The binder covered a patch of the polymerase nucleotidyl transferase domain-containing protein from Nocardioides, made up of an isoleucine-rich helix, neighboring strands and the loops around them. All structures and binding outcomes described here were predicted from models, and none was measured.

Target sequence: MSKTAAPARKPLSGPTGRRVAACRAELLEVLRRHGVTNPEIFGSAARGDDREGSDVDLLVDFPPGTSIIDIIGIQHELEDLLGVPVDLVPRSGLKERVRSRAAKDLLPL

The starting design was a 69-residue minibinder with two helices and a short tail: SEEEAKLRELLRMFFGSLVKIAERKEYMEEYGGDLSEEDIERIVRKQLRDVFNYFMKMFRIKFLGESPQ

Co-folded model of the target and the binder:
């Protein structure tokens, strides 16, 4: 009985991941209203190894001219929806090594 | 350079936020109803702090190789 290793888990199978899946339509509508496109979830929620209260990491494209305060507002709206912190990461400008690591976890929403 | 362009874009997002925060402050001063000067200052200070914290996080991710997670 040795299921103690870090097994490959189903995507979105942890508590935060399941919350994202349950609220998928509402989450996409918030993003759409703000012109945010191509959302992909990554990190522990995407991998299925998140804990209760774990944040949601989304890789996204923002409309031209988006400022940081705009992004923070969108994050708060998603946080209100999901009940956990949300981190919106702009896709542009990521270092290749960082993109490669995130790509392993990426799951289009 | 590519690195310079990335920094310029991040700085544009940061300074664009400062402009919007100033505009929101003016709006609150004129139309904010029951907001006191102290309430407005508290709101603005929090917005500035949140903007700075996000800027630093993105700087670490984009230039220092930190994980976004």
């Amino acid at each position: 009985m040795s299921k103690t290793a870090a097994p490959a888990r189903k995507p979105l199978s942890g508590p935060t991941g399941r919350r994202v899946a349950a609220c998928r339509a509402e989450l996409l509508e918030v993003l759409r209203r703000h012109g945010v496109t191509n959302p992909e979830i990554f990190g522990s929620a995407a991998r299925g190894d998140d804990r209760e209260g774990s944040d949601v990491d989304l890789l996204v494209d923002f409309p031209p001219g988006t400022s940081i305060i705009d992004i923070i507002g969108i994050q708060h709206e998603l946080e209100d929806l999901l009940g956990v912190p949300v981190d919106l990461v702009p896709r542009s400008g990521l270092k290749e090594r960082v993109r490669s690591r995130a790509a392993k976890d990426l799951l289009p929403l | 350079s590519e690195e310079e362009a990335k920094l310029r874009e991040l700085l544009r997002m940061f300074f664009g936020s400062l402009v919007k925060i100033a505009e929101r402050k003016e709006y609150m001063e004129e139309y904010g109803g029951d907001l006191s000067e102290e309430d407005i200052e508290r709101i603005v200070r929090k917005q500035l702090r949140d903007v700075f914290n996000y800027f630093m996080k993105m700087f670490r991710i984009k230039f220092l190789g930190e994980s976004p997670q």

Each mutant carried one or two substitutions in the binder and was compared with the best design so far, initially this starting sequence.

Ser17 to Ile sent computed binding sharply down. In the binder's first helix, the serine had hydrogen-bonded to the backbone of target Ile68 and Ile69. The mutant could not be placed reliably on the target, but isoleucine's extra bulk and lack of a hydroxyl suggested a poor fit against that backbone.

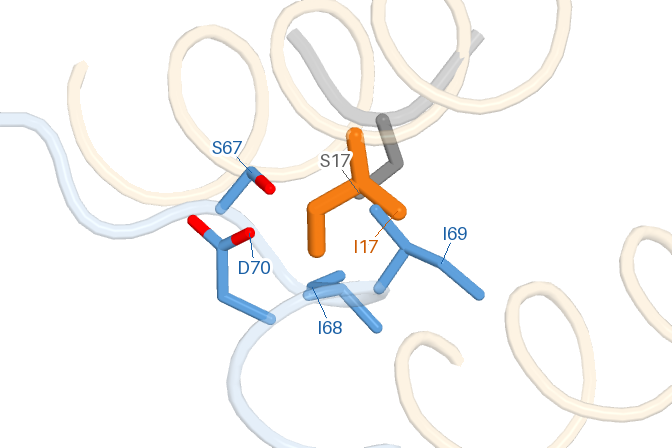
Ser17 to Ile, overlaid on the earlier design's pose near target Ser67, Ile68, Ile69 and Asp70, with the old side chain gray, the new one orange and target residues blue. The close-ups each come from a single predicted structure, whose polar contacts are dashed; the text counts only contacts that most of the models share.

Ile21 to Tyr together with Leu64 to Tyr was predicted to destabilize the complex severely. Binder Ile21, in the first helix, had rested on target Ile69, while Leu64, in the second, had only grazed target Lys95. No dependable pose emerged. A ring might have crowded Ile69, but either tyrosine could have been responsible.

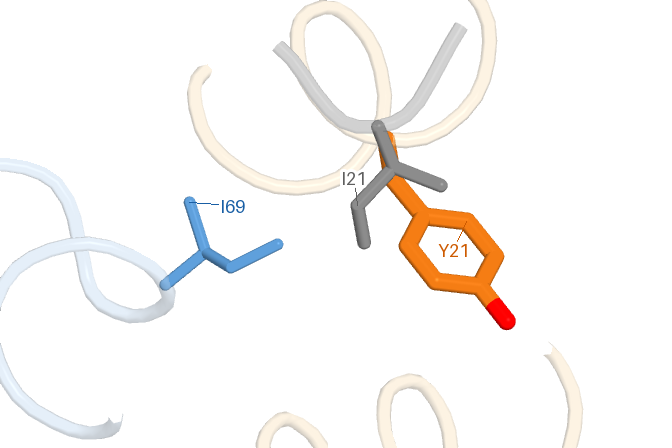
Ile21 to Tyr beside target Ile69.

Met13 to Glu was predicted to be harmful. This first-helix position still touched target Ile68 but lost its backbone-to-backbone hydrogen bond with it, and binder Lys62 lost a bond to target Ser92. A carboxylate is costly to remove from water and probably suited this greasy spot less well than methionine.

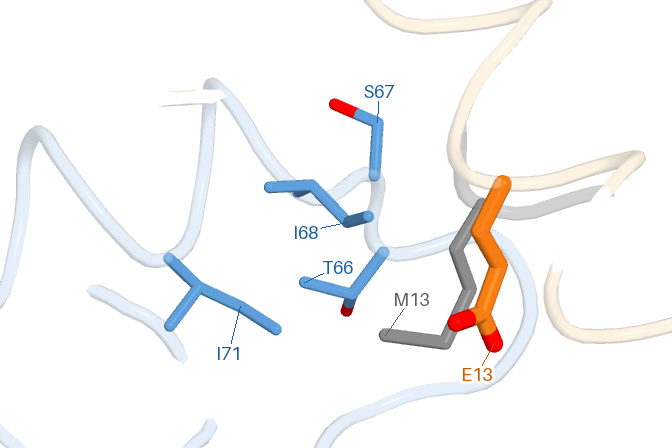
Met13 to Glu near target Thr66, Ser67, Ile68 and Ile71.

With Lys6 to Ala, computed binding went up. The first-helix alanine kept contact with target Gly93 but gave up the lysine's hydrogen bond to its backbone, while binder Phe14 gained contact with target Ile68. Removing a long, positive side chain near target Lys95 may have outweighed the lost bond. This mutant became the best design so far.

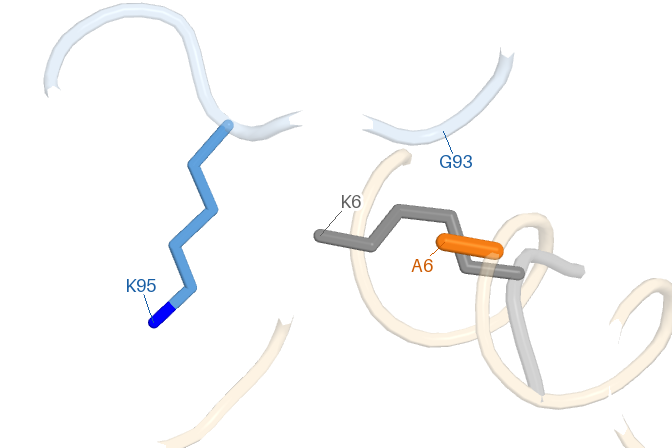
Lys6 to Ala beside target Gly93 and Lys95.

Pro68 to Lys, in the binder's tail, was predicted to be harmless but no help. The lysine retained contact with target Phe42 and added a salt bridge to target Asp57. Exposed ion pairs compete with water, which might explain why this one brought no benefit. The proline stayed.

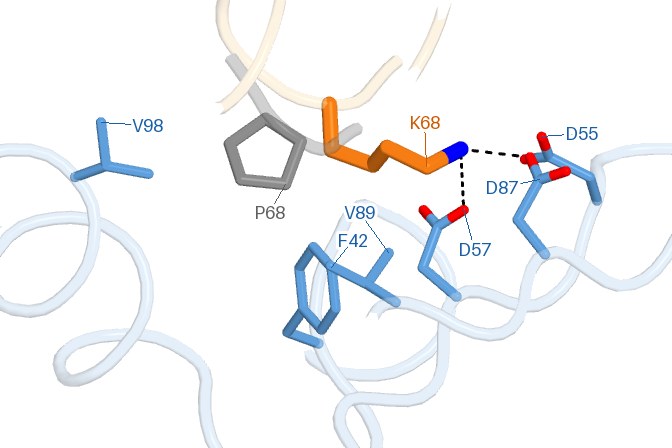
Pro68 to Lys near target Phe42, Asp55, Asp57 and Asp87.

Lys62 to Gln was predicted to stabilize the complex. The second-helix lysine had hydrogen-bonded to the backbone of target Ser92. Glutamine bonded instead to the backbone of target Gly93 and Lys95 and still lay against Leu94. A neutral amide can both donate and accept hydrogen bonds, which plausibly suited this loop. Elsewhere, binder Arg24 gained a salt bridge to target Asp70. The substitution was carried forward.

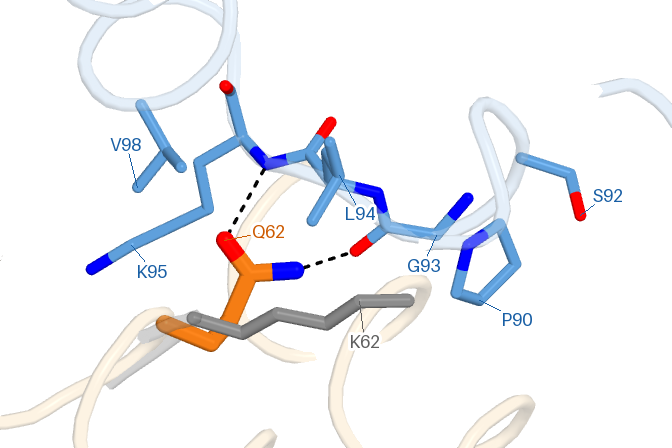
Lys62 to Gln alongside target Ser92, Gly93, Leu94 and Lys95.

Combining Gly65 to Asn with Gln69 to Phe, both in the binder's tail, raised computed binding. The glycine had scarcely reached target Arg101, and the asparagine made no lasting contact. Phenylalanine, however, replaced a loosely placed glutamine and settled against target Phe42, Val89, Val98 and Ala102. Covering that hydrophobic patch was an attractive explanation, although this mutant alone could not separate the substitutions. Both entered the best design so far.

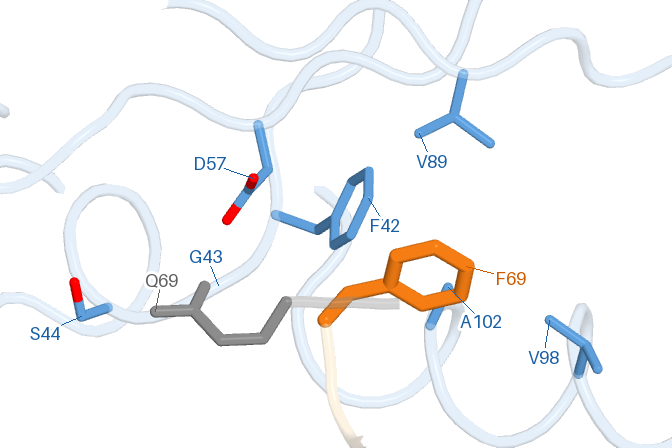
Gln69 to Phe among target Phe42, Val89, Val98 and Ala102.

Arg24 to Leu lowered computed binding. From the first helix, arginine had lain against target Ile69 and formed a salt bridge with Asp70, whereas leucine kept neither contact. The position appeared to need reach and positive charge, so the arginine remained.

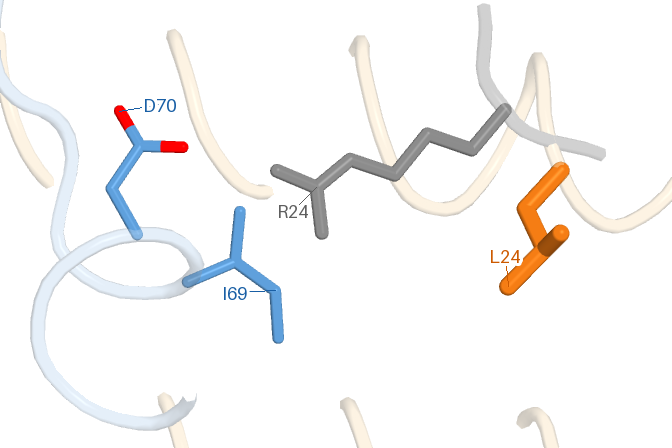
Arg24 to Leu near target Ile69 and Asp70.

Val51 to Met with Tyr54 to Met, both in the second helix, was predicted to destabilize the complex. Valine had contacted target Ile68, Ile69 and Ile72, but its replacement touched only Ile68. Tyrosine had met target Ile68, Ile71 and Gln75 and hydrogen-bonded to the backbone of Leu88, whereas methionine there touched Ile68 and Ile72 without that bond. Hydrophobicity alone seemed insufficient, though the loss could not be assigned to either position.

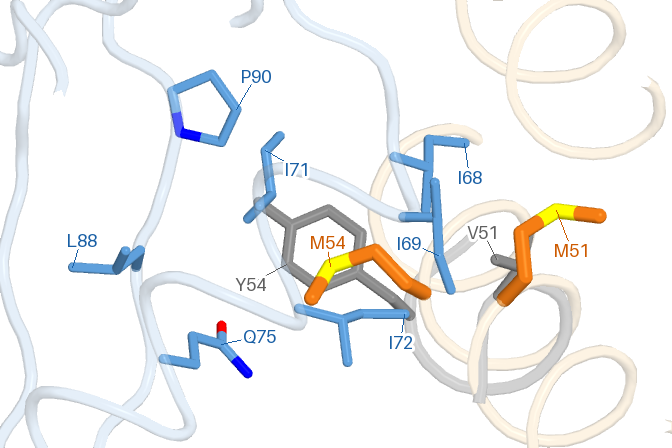
Tyr54 to Met and Val51 to Met near target Ile68, Ile69, Ile71, Ile72, Gln75 and Leu88.

When Phe69 to Gln restored the binder's original terminal residue, computed binding went down. Glutamine left the hydrophobic patch and only brushed target Gly43, Arg47 and Asp57. Because binder Asn65 was still present, this mutant isolated the phenylalanine's contribution and supported keeping it.

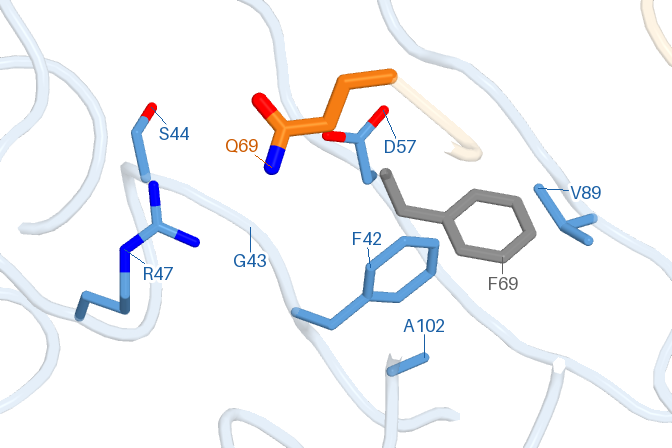
Phe69 to Gln near target Phe42, Gly43, Arg47, Asp57 and Val89.

The second-helix pair Lys46 to Ala and Gln62 to Gly was predicted to be harmful. Binder position 46 lost only a marginal contact with target His76. Glycine kept a backbone hydrogen bond to target Lys95 but lost glutamine's other bonds and its contact with Leu94. Those losses, and glycine's tendency to loosen helices, made position 62 the likelier cause, although it was not changed alone.

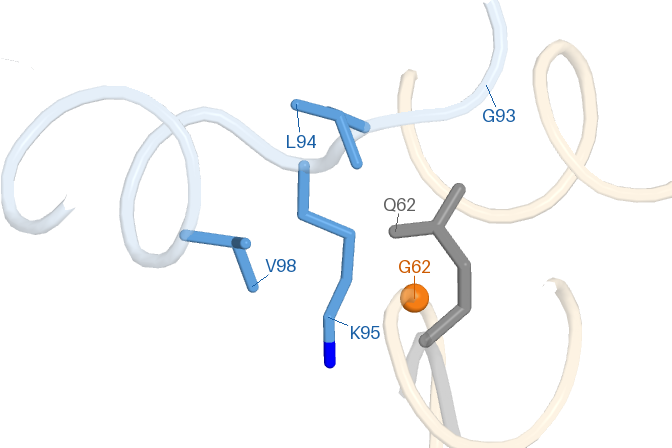
Gln62 to Gly beside target Gly93, Leu94, Lys95 and Val98.

Glu2 to Asp left computed binding essentially unchanged. At the start of the first helix, the shorter acid lost some contact with target Glu96 but still touched Lys95 and hydrogen-bonded to the Glu96 backbone. Either length apparently served, and the glutamate was retained.

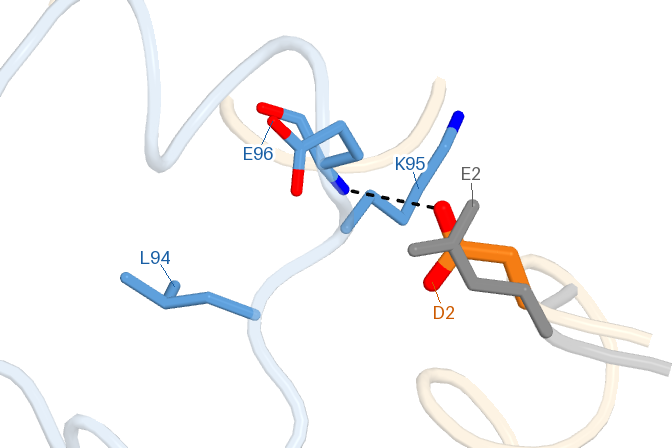
Glu2 to Asp near target Leu94, Lys95 and Glu96.

Computed binding fell with Glu3 to Phe. This first-helix glutamate had formed a salt bridge with target Lys95, while the ring found no stable partner, and binder Ala6 also lost contact with that lysine. The result suggested that a hydrophobic group had little to offer at this charged edge.

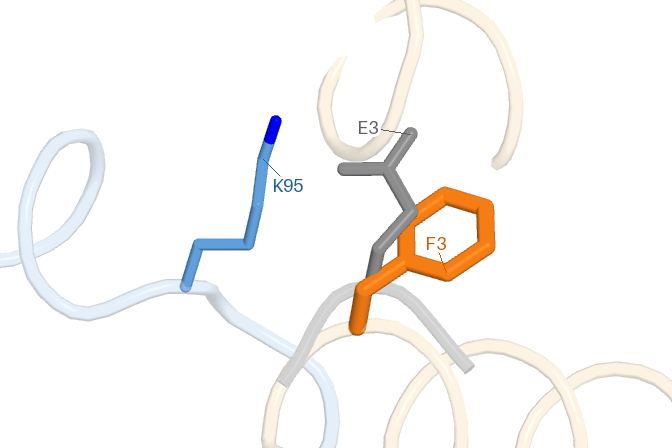
Glu3 to Phe near target Lys95.

Met13 to His together with Ser67 to Gln was predicted to be harmful. Histidine kept the backbone bond and contact with target Ile68 and added a hydrogen bond to the Thr66 backbone, but lost methionine's contacts with target Ser67 and Pro90. In the tail, the new glutamine leaned on target Arg101. As with glutamate, a polar residue at binder position 13 may have fitted poorly, though the second substitution left that uncertain.

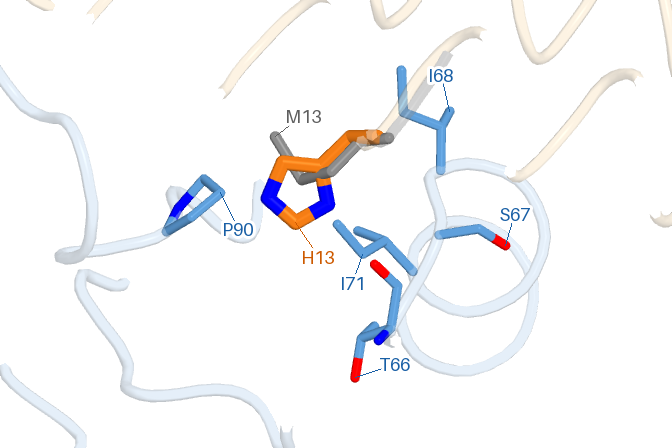
Met13 to His near target Thr66, Ser67, Ile68, Ile71 and Pro90.

Glu3 to Ser was predicted to be harmless, with computed binding about level. Serine replaced the salt bridge to target Lys95 with a hydrogen bond. Set beside the phenylalanine result, this implied that a polar partner for the lysine was enough, even without a charge. The best design so far kept its glutamate.

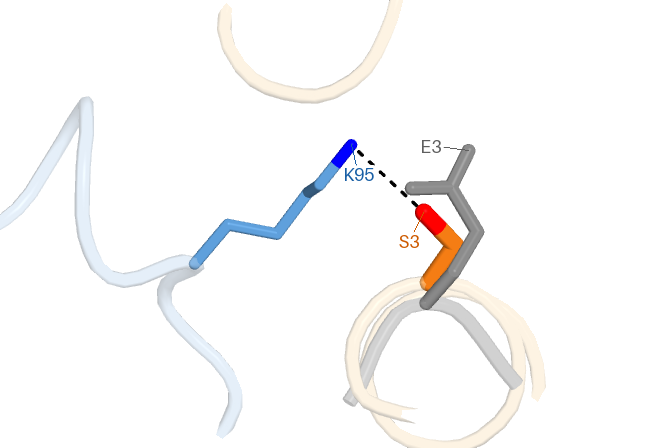
Glu3 to Ser near target Lys95.

Ser17 to Arg was predicted to be very harmful. As with isoleucine, no trustworthy pose was found, so new contacts could not be read. Arginine can donate hydrogen bonds, which suggested that polarity alone could not replace a small serine against the backbone of target Ile68 and Ile69.

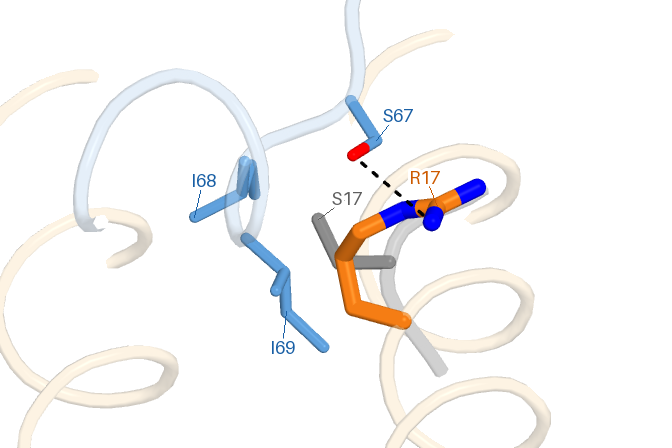
Ser17 to Arg near target Ser67, Ile68 and Ile69.

The best design overall carried Lys6 to Ala, Lys62 to Gln, Gly65 to Asn and Gln69 to Phe. Its computed binding was far above that of the starting design, and its interface was modeled with confidence.

Final sequence: SEEEAALRELLRMFFGSLVKIAERKEYMEEYGGDLSEEDIERIVRKQLRDVFNYFMKMFRIQFLNESPF

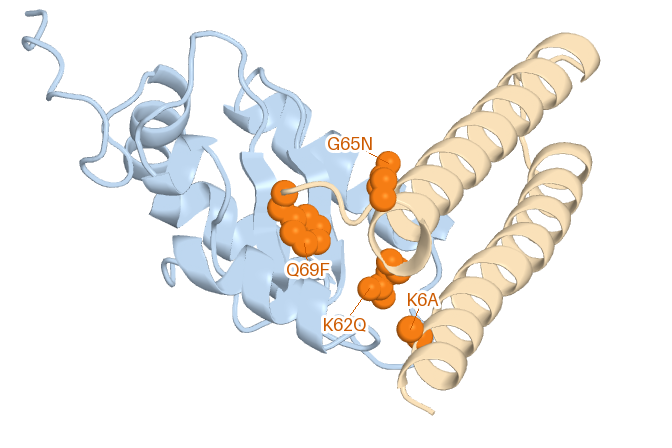
The whole final complex, with the target pale blue, the binder pale orange and the side chains that differ from the start as orange spheres.

The predictions favored a binder that enclosed target Ile68, Ile69 and Ile72 with well-fitted hydrophobic side chains, including Met13, Ile21, Val51 and Tyr54, although the last three were changed only in paired substitutions. They favored a small hydrogen-bonding serine at binder position 17 and a long, positive Arg24 reaching target Asp70. Along the target loop around Gly93 and Lys95, the preferred binder residues were a small Ala6, a neutral, polar Gln62 and a polar residue at position 3. An aromatic ring at binder position 69 suited the patch formed by target Phe42, Val89, Val98 and Ala102. The predictions argued most strongly against bulk at binder position 17 and paired tyrosines at 21 and 64, and also against an acid at 13, lysines at 6 and 62, and hydrophobic replacements at 3 and 24.